# Design review: a minibinder for a PadR family regulator

A tyrosine on a helix of the target, a PadR family transcriptional regulator, marks this site: the starting binder meets it with two helices and their neighbouring loops. All structures and binding outcomes described here are computed rather than measured.

Target sequence: MAEQNLGLVAGTLDMLILKTLALEPMHGYGIALRIEQMSQGVFKVNAGSLLPALGRLERQGVLKAEWGATENNRRAKYYSLTRTGKTKLQAEAREWERQISAIARILEA

Starting 76-residue binder: SEEYDEYIREEISKIFSGLSKDAQRFLYDFLQKYLETDDVDDEEKVERGQDFFSEVLSDEDFNRLLELYRRLKRRQ

Predicted structure:
Amino acid sequence: MAEQNLGLVAGTLDMLILKTLALEPMHGYGIALRIEQMSQGVFKVNAGSLLPALGRLERQGVLKAEWGATENNRRAKYYSLTRTGKTKLQAEAREWERQISAIARILEA
Amino acid sequence: SEEYDEYIREEISKIFSGLSKDAQRFLYDFLQKYLETDDVDDEEKVERGQDFFSEVLSDEDFNRLLELYRRLKRRQ
């Protein structure tokens, strides 16, 4: 069966980014790989959506970025959550839980 | 000339062939879609691309790829 690349529900990408960074700071490519790995390929994240989202979240003060060195002696821009970002993640997670529960009730009707 | 276009394509292919399938997909999408958006100026696009791909491409290889790609696009 061919796997479809289903579009993300509005706001889902932001929450996935925040959740990934709550586990540990990561560079942009690492964030994309982790989202795909954690979702077992259900969410396929592309540069066209991820790069604007990272920029927007950084401008909003939700993420901060610092340059660091990788083990391969290359520079990488590592993102981490700010205090505002942690608060946003908590609020987003609560709202998504409410919505998922509501959808589940509808589908079970 | 077609010979020069083929040379450009071969140089691009060499850079891509050194990358994992996931990195190739991300880079292809960056070149085909993100670079063509009007939302962000070209300087910011280059910087974001360098930052995003820094683990898998040196800045030198990324910048060379962009130059090769832009030369190919101008010839179409």

That tyrosine is target Tyr29. The binder reaches it with Phe26 on helix 2 and Phe52 on helix 3, while its Arg25 forms a salt bridge with target Glu36. Each mutant is made from the current lead and compared with it.

## L57M

L57M, in the binder loop after helix 3, improves predicted binding and becomes the current lead. Leucine and methionine both only graze target Arg74. Binder Asp39 gains a contact with target Pro52, but nothing local explains the result.

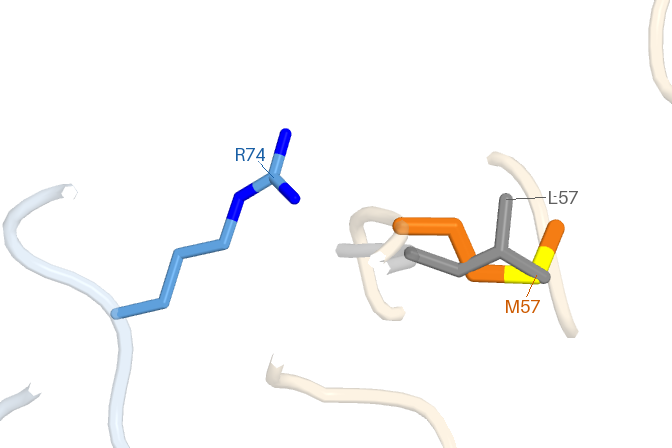
L57M beside target Arg74, with the old side chain gray, the new one orange and the target blue. These views use one predicted model apiece and draw its polar contacts as dashes; the text counts only contacts that most of the models share.

## F52R and E55I

With F52R and E55I, predicted binding is sharply reduced. In the current lead, Phe52 rests against target Gly28, Tyr29, Leu50 and Leu51, and loop residue Glu55 against target His27 and Thr70. The mutant cannot be placed reliably, so the cost of burying a charge in a nonpolar patch is only a plausible cause.

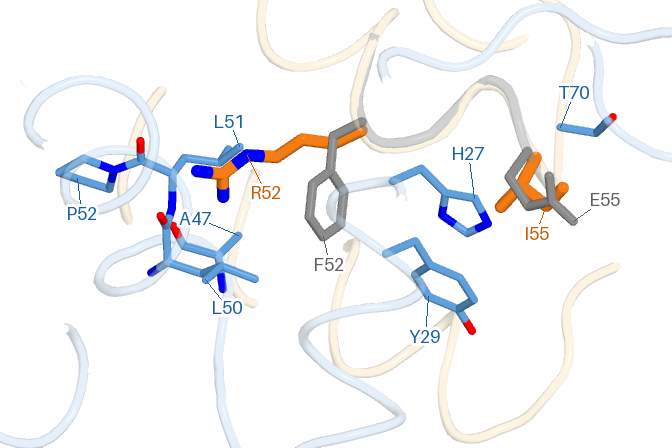
F52R and E55I laid onto the earlier pose, near target His27, Tyr29, Leu51 and Thr70.

## Y34L and S54A

Y34L and S54A together reduce predicted binding. On helix 2, leucine loses the contacts Tyr34 makes with target Gly48, Leu51 and Pro52. On helix 3, alanine gives up the hydrogen bond from Ser54 to the target Arg75 backbone. This mutant cannot separate the two effects.

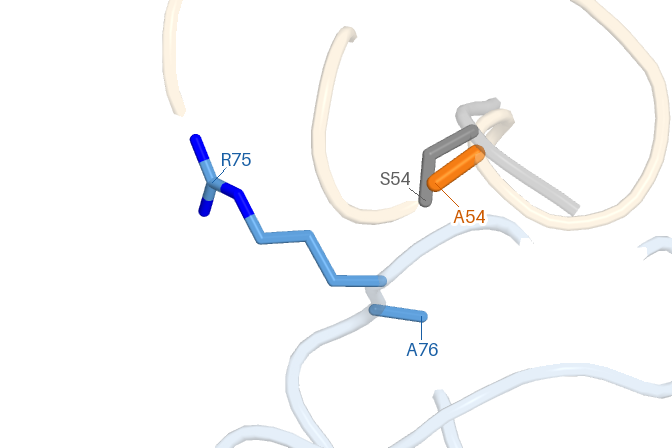
S54A near target Arg75 and Ala76.

## R48T and D51I

The helix 3 pair R48T and D51I reduces predicted binding. Thr48 removes a positive charge near target Arg59 and touches target Leu51, while Ile51 keeps target Trp67 and adds Lys77. These apparently helpful changes do not explain the outcome, though binder Tyr34 and Asp39 lose contact with target Gly48 and Pro52, respectively.

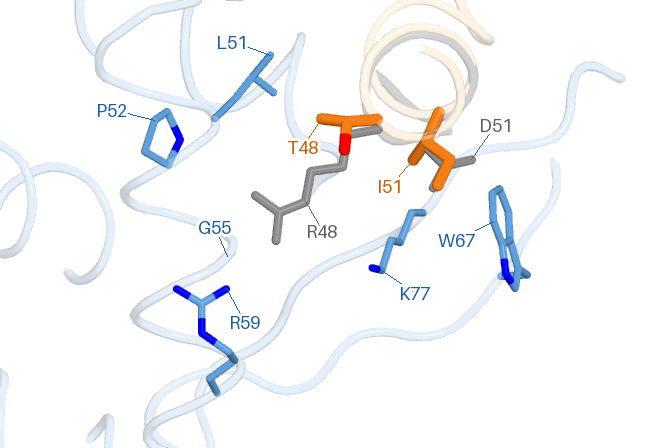
R48T and D51I near target Leu51, Arg59, Trp67 and Lys77.

## D22L and D29N

D22L and D29N, both on helix 2, leave predicted binding reduced. Leu22 still meets target Leu33 and removes a negative charge near target Glu36. Asn29 preserves the hydrogen bonds to the target backbone at Ala47 and Gly48. The same Tyr34 and Asp39 contacts disappear, but no local cause is evident.

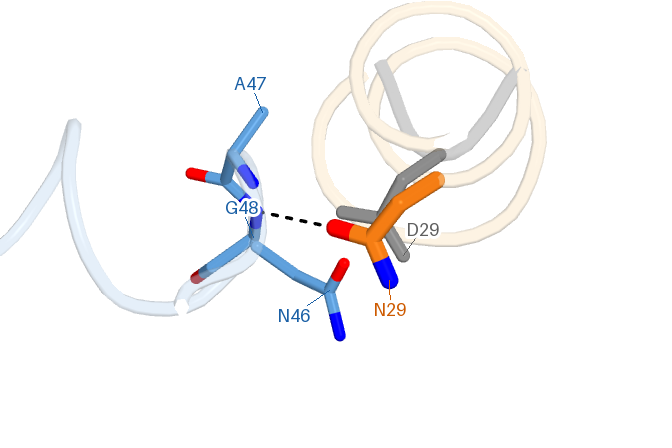
D29N beside target Asn46, Ala47 and Gly48.

## E55P

E55P improves predicted binding and is carried forward. Where glutamate lies against target His27 and Thr70, proline keeps His27 and adds a hydrogen bond from its backbone to target Arg74. Binder Asp51 also gains a salt bridge with target Lys77. Proline's restricted backbone may hold this loop in a suitable shape.

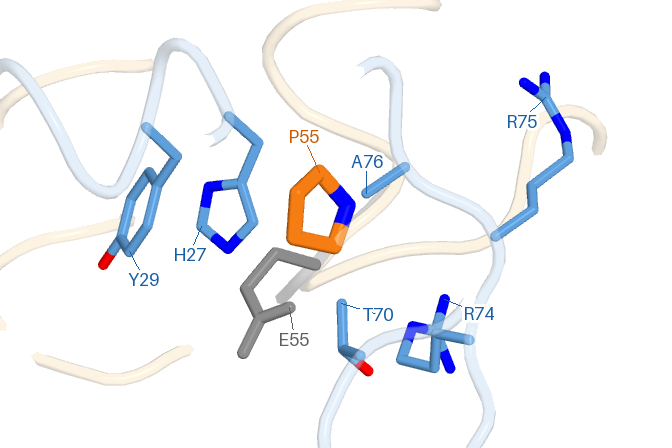
E55P near target His27, Tyr29, Thr70 and Arg74.

## F26I and D29M

Combining F26I with D29M reduces predicted binding. Ile26 retains target Tyr29 and Leu33 but misses Ala32. Met29 lies along target Lys44 and Asn46, without aspartate's hydrogen bonds to the target backbone. Binder Arg25, Phe30 and Tyr34 also lose contacts, suggesting a poorer fit along helix 2.

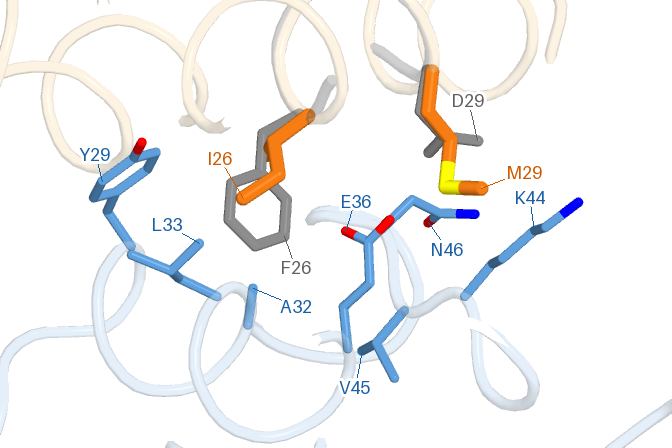
F26I and D29M, with the old binder laid onto the new pose, near target Tyr29, Ala32, Lys44 and Asn46.

## F26Y and D51S

With F26Y and D51S, predicted binding is improved, and both mutations join the current lead. Tyr26 keeps the ring contacts with target Tyr29, Ala32 and Leu33 and adds a hydrogen bond to target Glu36, a natural partner for a hydroxyl. Ser51 stays against target Trp67 and trades the salt bridge with target Lys77 for a hydrogen bond to its backbone. Either mutation could supply the gain.

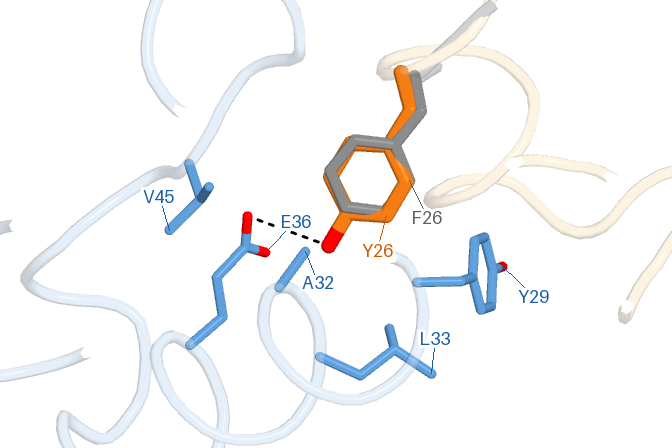
F26Y among target Tyr29, Ala32, Leu33 and Glu36.

## F30V and D39V

F30V and D39V leave predicted binding essentially unchanged and are not kept. On helix 2, Val30 retains target Ala47 but loses Leu51, and in the following loop Val39 lets go of target Pro52. Those contacts may be dispensable, or offset by new ones from helix 2 to target Ala47 and Gly48.

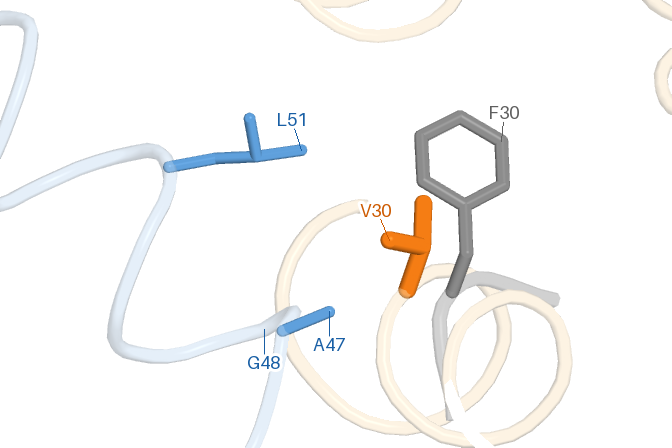
F30V near target Ala47, Gly48 and Leu51.

## D22H and S58Y

The mutant carrying D22H and S58Y shows reduced predicted binding. His22 touches target Leu33 as aspartate does, and loop residue Tyr58 makes fuller contact with target Arg74 than serine. However, binder Ser51 and Ser54 lose hydrogen bonds to target Lys77 and Arg74, respectively, which may outweigh the added packing.

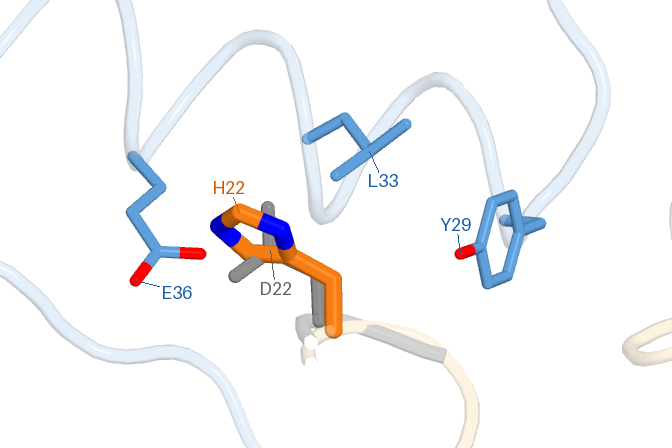
D22H near target Tyr29, Leu33 and Glu36.

## Y34W

Y34W greatly reduces predicted binding. Tryptophan keeps target Leu51 and Pro52 but loses Gly48, and binder Asp39 and Ser54 lose interactions too. The larger ring may fit poorly against this target helix, although the contact changes seem modest for so large an effect.

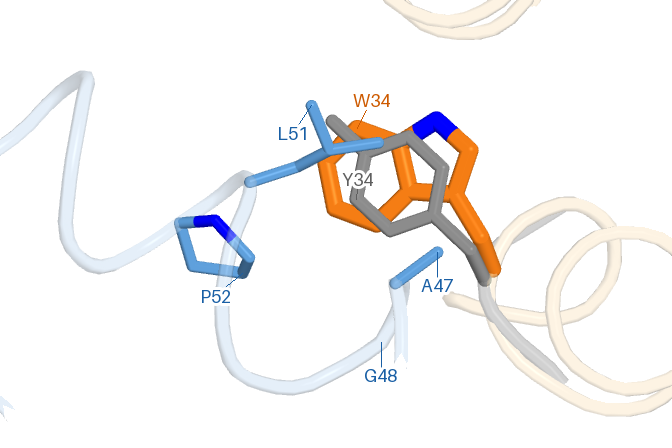
Y34W beside target Gly48, Leu51 and Pro52.

## K33S and S54A

K33S with S54A improves predicted binding, and both are carried forward. On helix 2, Ser33 brushes target Gly48, where lysine has no consistent partner. Ala54 keeps its backbone hydrogen bond to target Arg74 but loses serine's packing there and its bond to the target Arg75 backbone. Binder Tyr26 and Asp29 now rest on target Ala47, and binder Arg48 on target Leu51, suggesting that the interface resettles.

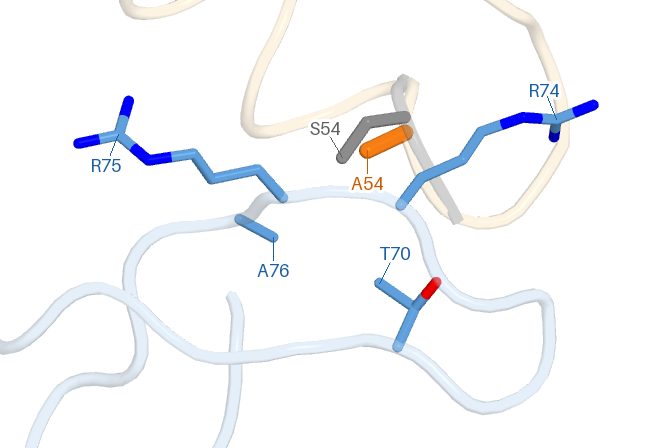
S54A near target Thr70, Arg74 and Arg75.

## A54S

The reversion A54S reduces predicted binding, so alanine stays. Serine regains its hydrogen bond to the target Arg75 backbone, but binder Tyr26, Glu47 and Arg48 lose contact with target Ala47, Trp67 and Pro52, respectively. This isolates a benefit of Ala54, perhaps through better packing elsewhere. It also makes Y34L the likelier cause of the earlier decline with S54A.

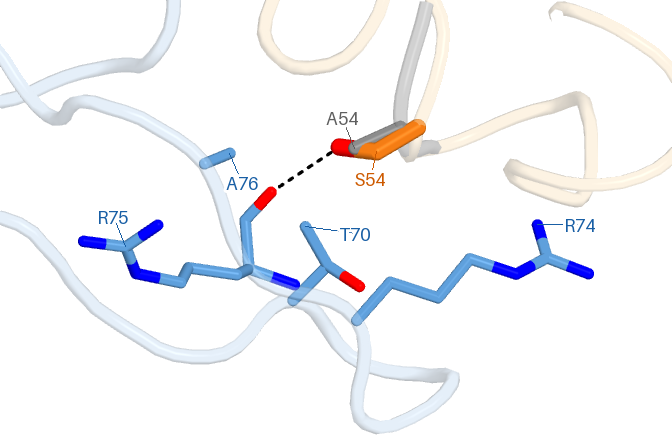
A54S near target Thr70, Arg74 and Arg75.

## D29S and P55N

With D29S and P55N, predicted binding is reduced. Ser29 still bonds to the target Ala47 backbone but no longer packs against that residue. Asn55 forms hydrogen bonds with target Thr70, Glu71 and Asn72 while abandoning proline's contacts with target His27 and Tyr29. The polar bonds may not repay the lost packing.

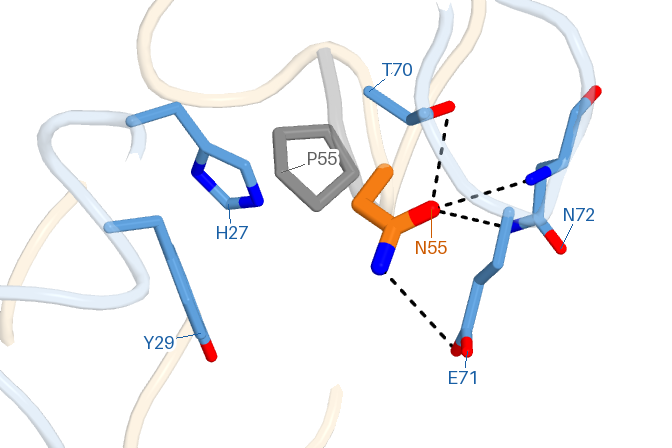
P55N near target His27, Tyr29, Thr70, Glu71 and Asn72.

## M57L

M57L leaves predicted binding about the same, and the current lead keeps methionine. Both residues make only glancing contact with target Arg74, and methionine's earlier advantage is not evident in this background.

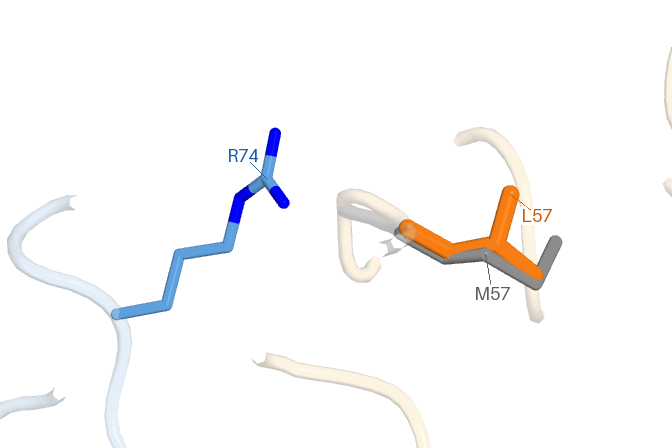
M57L beside target Arg74.

## R25N and Y26F

Pairing R25N with Y26F reduces predicted binding. Asn25 loses arginine's salt bridge to target Glu36 and its hydrogen bond to the target Val45 backbone. Phe26 keeps only target Tyr29 and Ala32. Both polar links to Glu36 vanish together, a likely cause that cannot be assigned to either mutation alone.

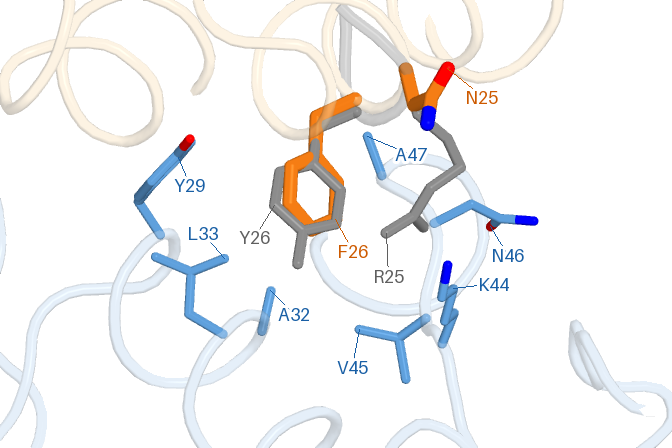
R25N and Y26F near target Tyr29, Ala32, Leu33 and Val45.

## Y26W and R48E

Y26W and R48E reduce predicted binding. Trp26 hydrogen-bonds to the target Val45 backbone instead of Glu36 and loses target Ala47. Glu48 gives up arginine's packing against target Leu51 and Pro52, retaining only faint contacts. Either change could be responsible.

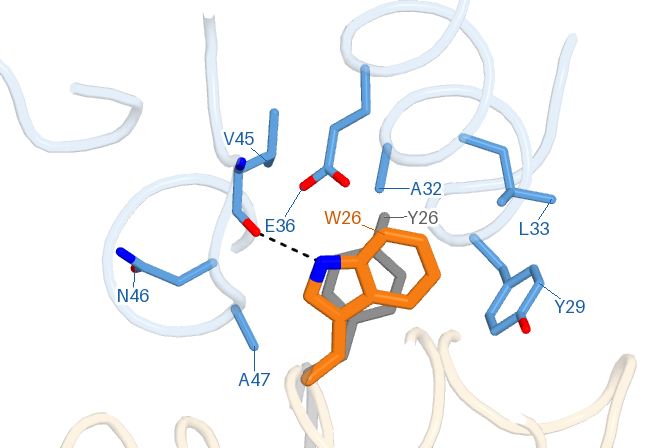
Y26W among target Tyr29, Ala32, Glu36 and Val45.

## The final design

The best design carries F26Y, K33S, D51S, S54A, E55P and L57M. Its predicted binding is greatly improved over the start, and its interface is modelled with confidence.

Final sequence: SEEYDEYIREEISKIFSGLSKDAQRYLYDFLQSYLETDDVDDEEKVERGQSFFAPVMSDEDFNRLLELYRRLKRRQ

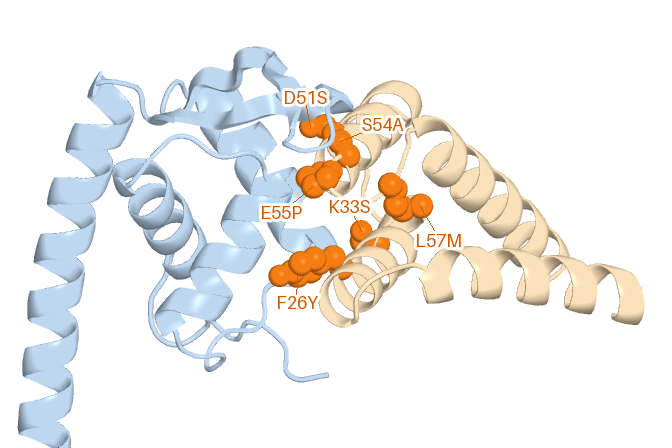
The final complex, with the target pale blue, the binder pale orange and side chains that differ from the start as orange spheres.

## What this target wants

The predictions favor aromatic residues at binder positions 26 and 52, around target Tyr29 and Ala32. Phe52 supplies nonpolar packing, while Tyr26 joins Arg25 in engaging target Glu36. Binder Asp29 and Ser51 offer short polar side chains to the target backbone at Ala47 and Lys77. These preferences all rest on paired mutations.

Single mutations give firmer support to a small alanine at binder position 54 and a proline at 55, beside target Arg74 and His27. Position 57 ultimately accepts leucine or methionine.

The predictions argue against tryptophan at binder position 34 and, less directly, against leucine there, a charge at 52, or the tested replacements of Asp22, Asp29 and Arg48. They also caution against gaining a hydrogen bond at the expense of packing across the interface.